A nanobody against a Bacillus DUF3221 domain: mutations and their predicted effects

The most distinctive feature of this site is a methionine in a loop of the target, a DUF3221 domain-containing protein from the Bacillus cereus group. It is long, flexible and greasy, and it sits between a valine and a proline. The binder is a nanobody whose three binding loops (CDR1, CDR2 and CDR3) and part of its framework gather around this patch. Every structure and every outcome described here is computed; nothing has been measured.

Target sequence: AFANSNKISANNIPVHTIQNQEQEPFTGYVISVENNYLVVAATSTKDEALAYQHDWWDLVSQNKILRVPISDGENYTLGEKLNVFAAAWTKSLPPIAVMPTIEKVFQ

Starting nanobody sequence: QVQLQESGGGLVQAGGSLRLSCAASGTVSSITMTGWYRQAPGKERELVAGIMSGGGTYYADSVKSRFTISRDNAKNTVYLQMNSLKPEDTAVYYCAASAGSGSGSLYWGQGTQVTVSS

Backbone model:
Amino acid sequence: AFANSNKISANNIPVHTIQNQEQEPFTGYVISVENNYLVVAATSTKDEALAYQHDWWDLVSQNKILRVPISDGENYTLGEKLNVFAAAWTKSLPPIAVMPTIEKVFQ
Amino acid sequence: QVQLQESGGGLVQAGGSLRLSCAASGTVSSITMTGWYRQAPGKERELVAGIMSGGGTYYADSVKSRFTISRDNAKNTVYLQMNSLKPEDTAVYYCAASAGSGSGSLYWGQGTQVTVSS
Repeated sequence: AFANSNKISANNIPVHTIQNQEQEPFTGYVISVENNYLVVAATSTKDEALAYQHDWWDLVSQNKILRVPISDGENYTLGEKLNVFAAAWTKSLPPIAVMPTIEKVFQ
Repeated sequence: QVQLQESGGGLVQAGGSLRLSCAASGTVSSITMTGWYRQAPGKERELVAGIMSGGGTYYADSVKSRFTISRDNAKNTVYLQMNSLKPEDTAVYYCAASAGSGSGSLYWGQGTQVTVSS
């Protein structure tokens, strides 16, 4: 479940740390591929996510947006469904995944 | 593949300092974040500090202001400067790297022991 994390801004600020136990992922659809980050929207459907592509700030207030660090050369397509696992989330708005691992969900 | 090698652990008196190093090799350009975790006997492994490829840093509350994470890109090495050490900092410290989509899991070093005597 996405809800109820203690989010902390990036840069020298503690984040909500989930212990080294099985964690539920942040599951959602890629709505932006920025330099070094994805924006992932936890909507019910791909079409709903893409409808927010250019105006997703309302989803941030609902805890439905996660920024995920990526490296150069990684290939992501708008609308791809991902499971994002992380040790923690920053308190920034939107939150950033800390130590992420990404699993593509094939549809 | 990413390989990580830690160094710099040891025995130190409370109030002392240590600097841990984590040298990365392999496909290092794929690394998006490097983190230091620690595990004390009987406790779960916890993330202590992290540094993103873009420069953002994270610190657990228990080490904030005492520990500093930094990176030397020329050497592909991440450092953890640990000051004002306390006995509760005693643990095996592990370096970990998040790299690439589809990796499924973090890459881990073998760990380095830090022991802080009172």

Residues are numbered sequentially along each chain as shown. The methionine is M99 of the target, flanked by V98 and P100. In the starting design, the binder's M33, Y37, L47, S98 and L106 all lie against it. Around this center, the binder's T32 rests on the target's P69, I70 and S71, while the backbones of the binder's G100 and S101 hydrogen-bond to the target's E74. This starting design is the first parent, and each design below is compared with the parent of the moment.

The first design carries S to F at position 105, in CDR3. Scored against the parent, the variant gets a predicted verdict of detrimental. In the parent, S105 only grazes the target's T101, and the model finds no reliable placement for the variant, so no new contacts can be read. A likely reason is size: phenylalanine is far bulkier than serine, and the space beside T101 may not admit it. The parent stays as it is.

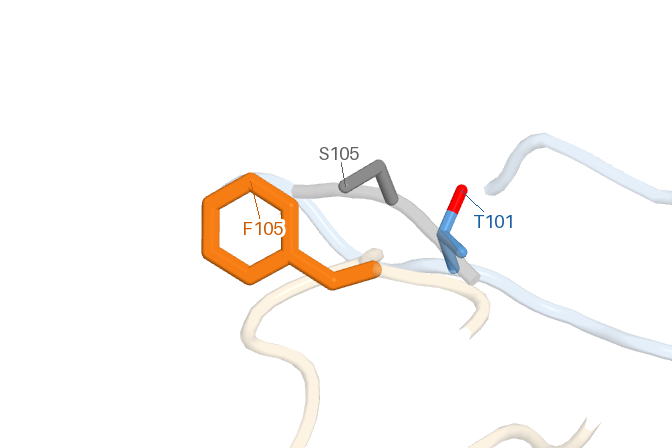
Close-up of S to F at position 105, laid onto the parent's pose, with the old side chain in gray, the new one in orange and the target's T101 in blue. Each close-up shows one of several predicted models, with close polar atoms joined by dashes; the text goes by what most predictions agree on, which may be fewer bonds.

The next design carries S to R at position 30, in CDR1. Summary for this mutation: a neutral change, as predicted. The backbone of S30 hydrogen-bonds to the target's S71 in the parent; R30 merely brushes S71, the pose shifts, and the binder's M52 loses its contact with the target's I96. These losses would suggest a weaker design, yet the prediction shows no clear penalty, and the contacts do not explain why. The mutation is not carried forward.

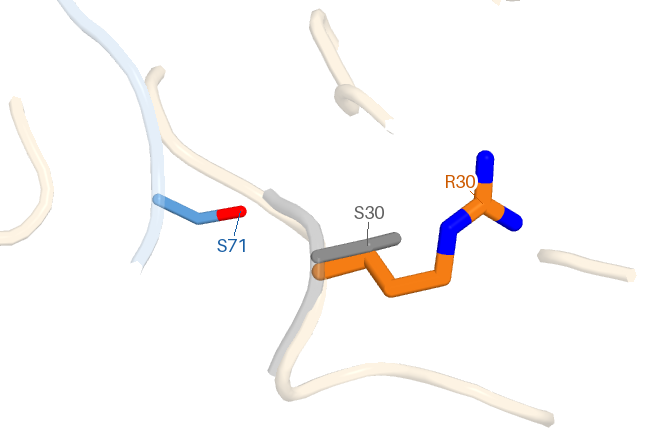
Close-up of S to R at position 30, with the target's S71.

The next design carries L to I at position 106, at the end of CDR3. In this variant, recognition of the target is predicted to be far poorer than in the parent. L106 rests on the target's M99 and T101, and with isoleucine the model no longer settles on a trustworthy pose. The two side chains are equally large and equally greasy but branch at different points, so the shape of the side chain probably matters here, as well as its oiliness. The parent keeps L106.

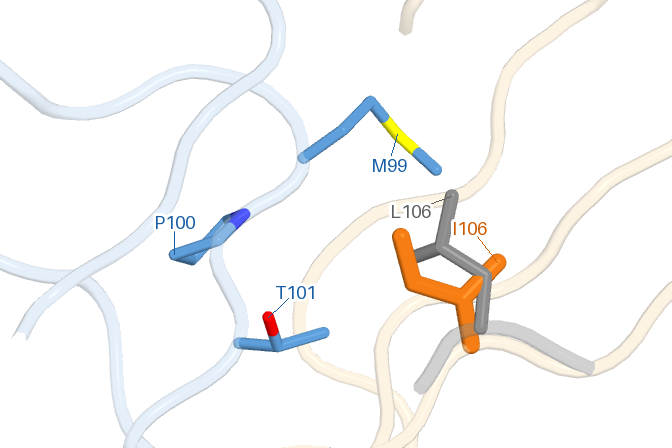
Close-up of L to I at position 106, laid onto the parent's pose, with the target's M99, P100 and T101.

The next design carries V to T at position 28, in CDR1. When this mutation is introduced into the parent, predicted binding is left essentially unchanged. Neither V28 nor T28 has a lasting contact with the target. Threonine is close to valine in size but more polar, and away from the interface that exchange would be expected to matter little. The parent is unchanged.

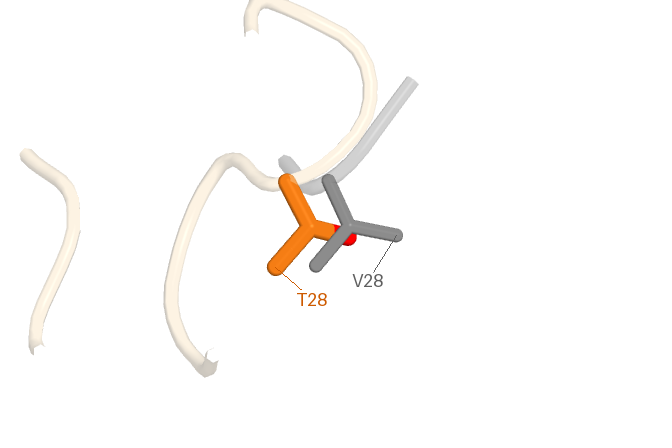
Close-up of V to T at position 28, where no target residue is close enough to be drawn.

The next design carries two mutations, S to Y at position 30 in CDR1 and G to F at position 104 in CDR3. If both were made, binding to the target would probably be badly compromised. The parent has the backbone hydrogen bond from S30 to the target's S71, and G104 just skims T101 and I102; the double variant yields no dependable pose. Two small residues become large aromatic ones, and crowding is a plausible cause, but the pair was tested together and neither can be blamed alone. The parent stands.

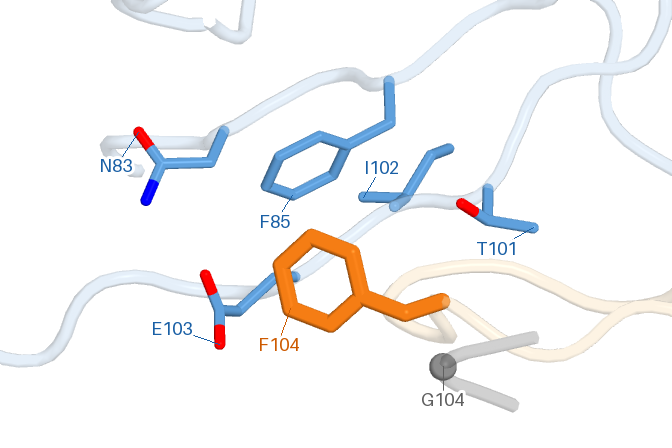
Close-up of G to F at position 104, laid onto the parent's pose, with the target's N83, F85, T101, I102 and E103.

The next design carries L to P at position 106. On the target, this is a probable impairment, and a large one. L106 again gives up its place against the target's M99 and T101, and the model offers no firm pose in exchange. Proline is smaller and more rigid than leucine, so it probably cannot fill the same space. L106 remains in the parent.

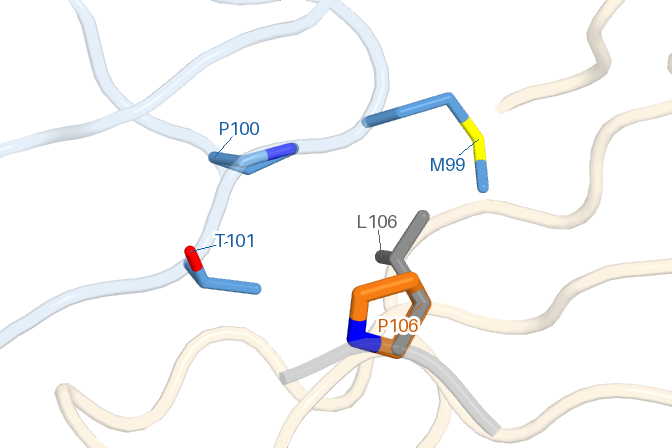
Close-up of L to P at position 106, laid onto the parent's pose, with the target's M99, P100 and T101.

The next design carries T to L at position 57 in CDR2 and A to M at position 96 in CDR3. Scored together against the parent, they receive a predicted verdict of strongly detrimental. T57 has no steady contact in the parent and A96 only skirts the target's M99, so the old contacts do not account for so large a loss, and the variant's pose is too uncertain to help. Both new side chains are larger and greasier than the old ones, but their effects cannot be separated. Neither is kept.

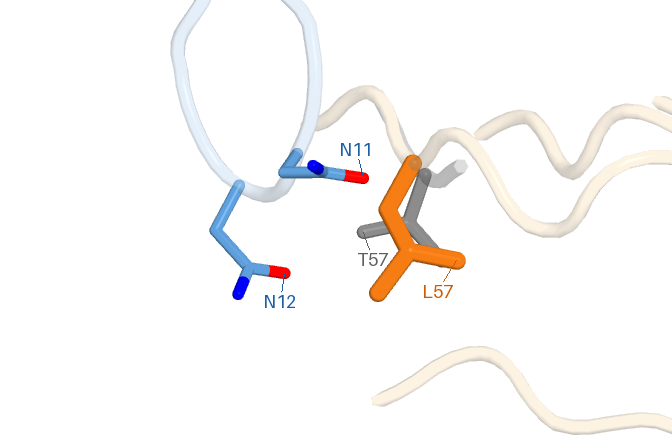
Close-up of T to L at position 57, laid onto the parent's pose, with the target's N11 and N12.

The next design carries Y to H at position 58, in CDR2. Summary for this mutation: a large predicted setback. Y58 makes no steady contact with the target in the parent, and the variant has no pose firm enough to interpret, so the contacts leave the result unexplained. One possibility is that histidine, smaller and more polar than tyrosine, suits the surroundings of this position poorly. The parent keeps Y58.

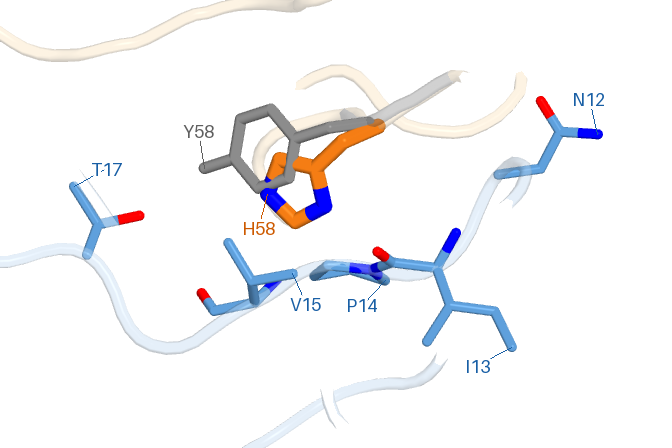
Close-up of Y to H at position 58, laid onto the parent's pose, with the target's N12, I13, P14, V15 and T17.

The next design carries G to S at position 56 in CDR2 and G to L at position 102 in CDR3. In this variant, recognition of the target is predicted to be far poorer than in the parent. G56 has no lasting contact and G102 lightly touches the target's I102; with both replaced, the placement becomes unreliable. Each mutation adds a side chain where there was none, which may disturb the loops, but the contacts cannot show which one does the harm. Both glycines stay.

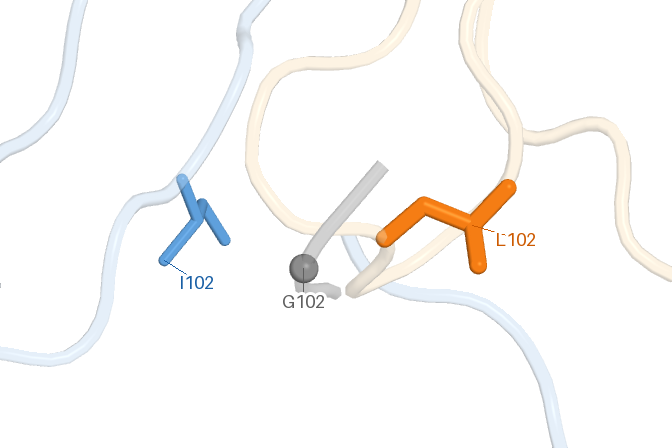
Close-up of G to L at position 102, laid onto the parent's pose, with the target's I102.

The next design carries S to A at position 98, in CDR3. When this mutation is introduced into the parent, predicted binding is greatly weakened. S98 lies against the target's M99 and P100, and its side chain hydrogen-bonds to the backbone of P100. Alanine is nearly as small but has no hydroxyl, so it cannot make that bond, which probably explains much of the loss; the variant has no credible pose. The parent keeps S98.

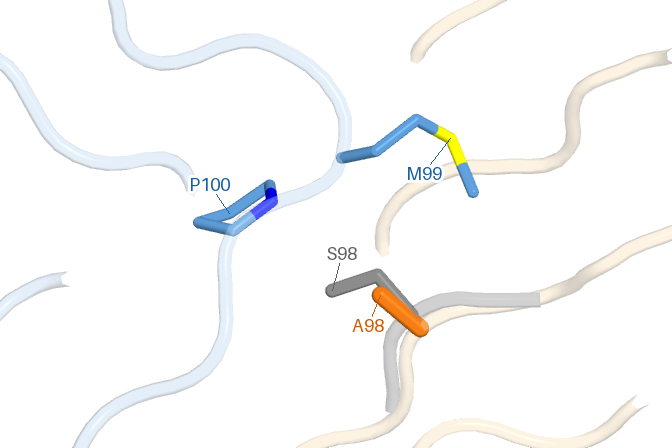
Close-up of S to A at position 98, laid onto the parent's pose, with the target's M99 and P100.

The next design carries G to W at position 35, in CDR1. If this mutation were made, binding to the target would probably be severely compromised. G35 sits at the edge of the target's M99, touching it only slightly, and the model cannot place the variant with confidence. Tryptophan is the largest side chain and glycine has none, so a clash in this tight spot is the likely reason. The parent is unchanged.

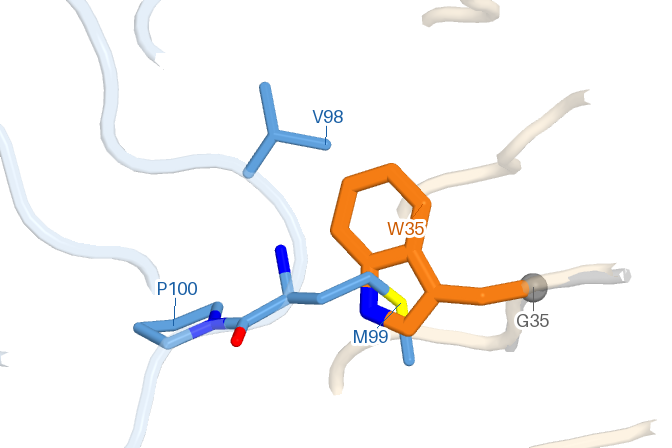
Close-up of G to W at position 35, laid onto the parent's pose, with the target's V98, M99 and P100.

The next design carries Y to F at position 58. On the target, this is a probable improvement. Y58 lacks a steady contact in the parent, whereas F58 rests on the target's V15 and V98. The pose shifts, and the backbone of the binder's T57 gains a hydrogen bond with the backbone of the target's I13, while L47 loses M99 and S101 loses Y76. Phenylalanine is tyrosine without the hydroxyl, and the less polar ring probably sits more comfortably beside two valines. F58 is carried forward into a new parent.

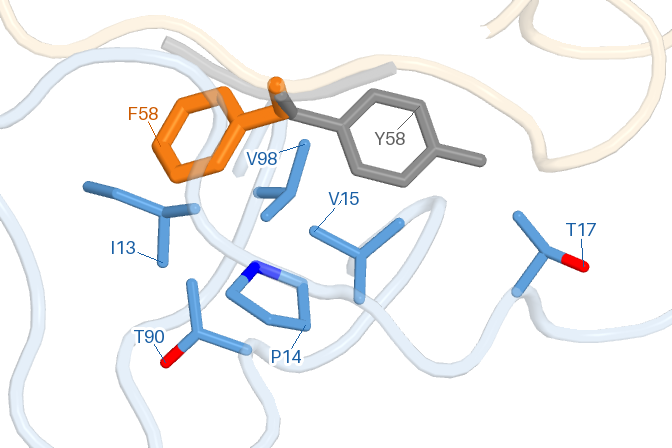
Close-up of Y to F at position 58, with the target's I13, P14, V15, T17, T90 and V98.

The next design adds V to T at position 28 in CDR1 and A to V at position 99 in CDR3. Scored against the new parent, the pair earns a predicted verdict of beneficial. The contacts do not show why: T28 still has no steady contact, V99 loses the slight touch A99 had on the target's E74, and the backbone hydrogen bond from S101 to E74 disappears. V to T at position 28 was neutral alone in the first parent, which hints that V99 matters more, but V99 was not tested by itself. Both are carried forward.

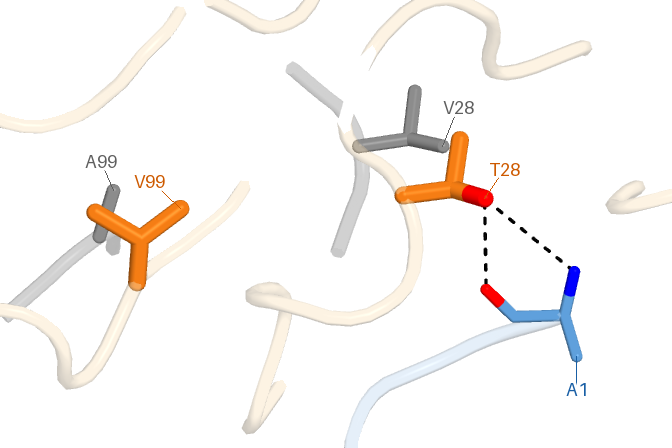
Close-up of V to T at position 28 and A to V at position 99, with the target's A1.

The next design carries L to F at position 106. Summary for this mutation: a large setback, as predicted. In the current parent L106 still rests on the target's M99 and T101, and the phenylalanine variant has no pose that can be trusted. Phenylalanine is greasy but bulkier and flat, so here too the shape of the side chain probably fits badly. L106 stays.

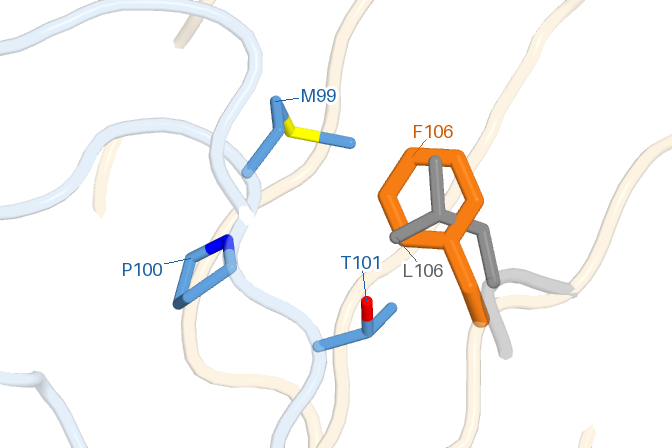
Close-up of L to F at position 106, laid onto the parent's pose, with the target's M99, P100 and T101.

The next design carries G to P at position 102. In this variant, recognition of the target is predicted to be improved over the parent. G102 offers a backbone hydrogen bond to the target's Y76; P102 instead lies against N75, Y76 and K104, and the backbone of the binder's G104 gains a hydrogen bond with the backbone of the target's I102. Proline brings a compact ring where glycine has no side chain, and that added surface probably helps. P102 is carried forward.

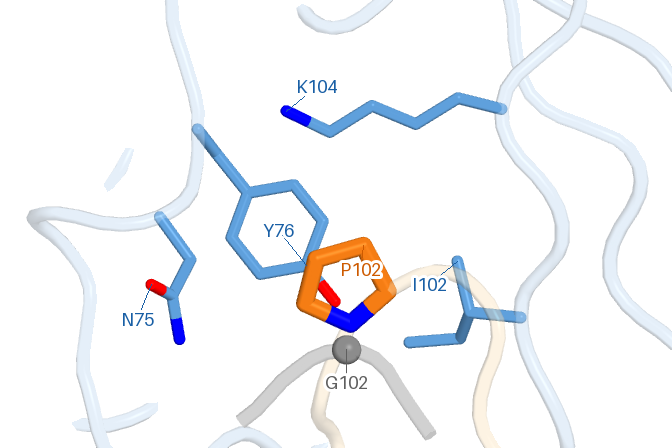
Close-up of G to P at position 102, with the target's N75, Y76, I102 and K104.

The next design carries T to W at position 32, in CDR1. When this mutation is introduced into the parent, predicted binding is greatly weakened. T32 rests on the target's P69, I70 and S71, and no convincing pose emerges with tryptophan. The space that holds a threonine is probably too small for so large a ring system. The parent keeps T32.

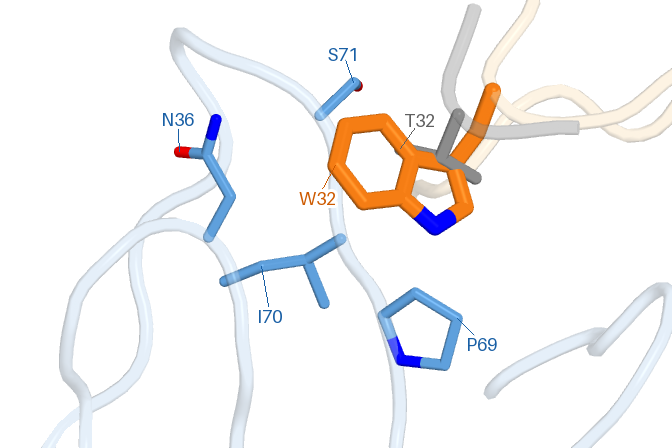
Close-up of T to W at position 32, laid onto the parent's pose, with the target's N36, P69, I70 and S71.

The overall best is therefore the design carrying T28, F58, V99 and P102. It is predicted to be far better than the starting design, though its modelled interface is only moderately confident.

Final nanobody sequence: QVQLQESGGGLVQAGGSLRLSCAASGTTSSITMTGWYRQAPGKERELVAGIMSGGGTFYADSVKSRFTISRDNAKNTVYLQMNSLKPEDTAVYYCAASVGSPSGSLYWGQGTQVTVSS

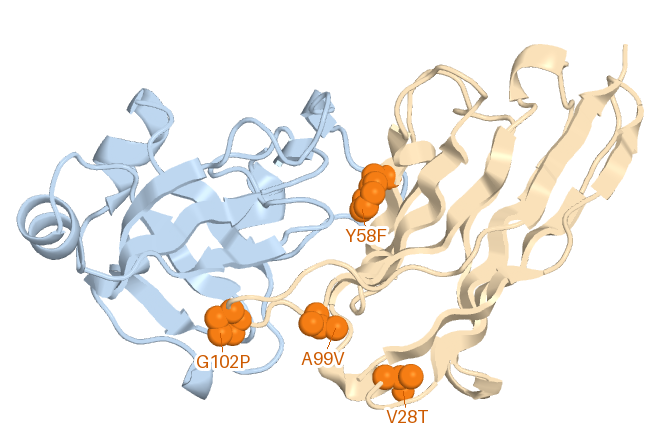
The whole final complex, with the target in pale blue, the binder in pale orange and the side chains that differ from the start shown as orange spheres.

Taken together, the predictions favor a binder that surrounds the target's M99 with closely fitted side chains. At position 106 they favor leucine specifically: isoleucine, proline and phenylalanine all fare far worse. At position 98 they favor serine, whose side chain can bond to the backbone of P100. At position 58 an apolar aromatic ring suits V15 and V98, and histidine does not. At position 102 a compact proline suits N75, Y76 and K104; leucine there failed only in company with serine at position 56, so its own effect is unknown.

The predictions also favor keeping small residues where space seems short: threonine at position 32, glycine at 35 and serine at 105 are each preferred to the large aromatic residue tried in their place. Phenylalanine at position 104 is suspect too, though it was tried only alongside tyrosine at position 30. Position 30 itself tolerates arginine, and position 28 accepts threonine. Valine at position 99 is worth keeping, with the doubt that its benefit was seen only in a pair. Finally, the modelled backbone hydrogen bonds from T57 to A10, N12 and I13, and from G104 to I102, suggest preserving the course of these loops as well as their side chains.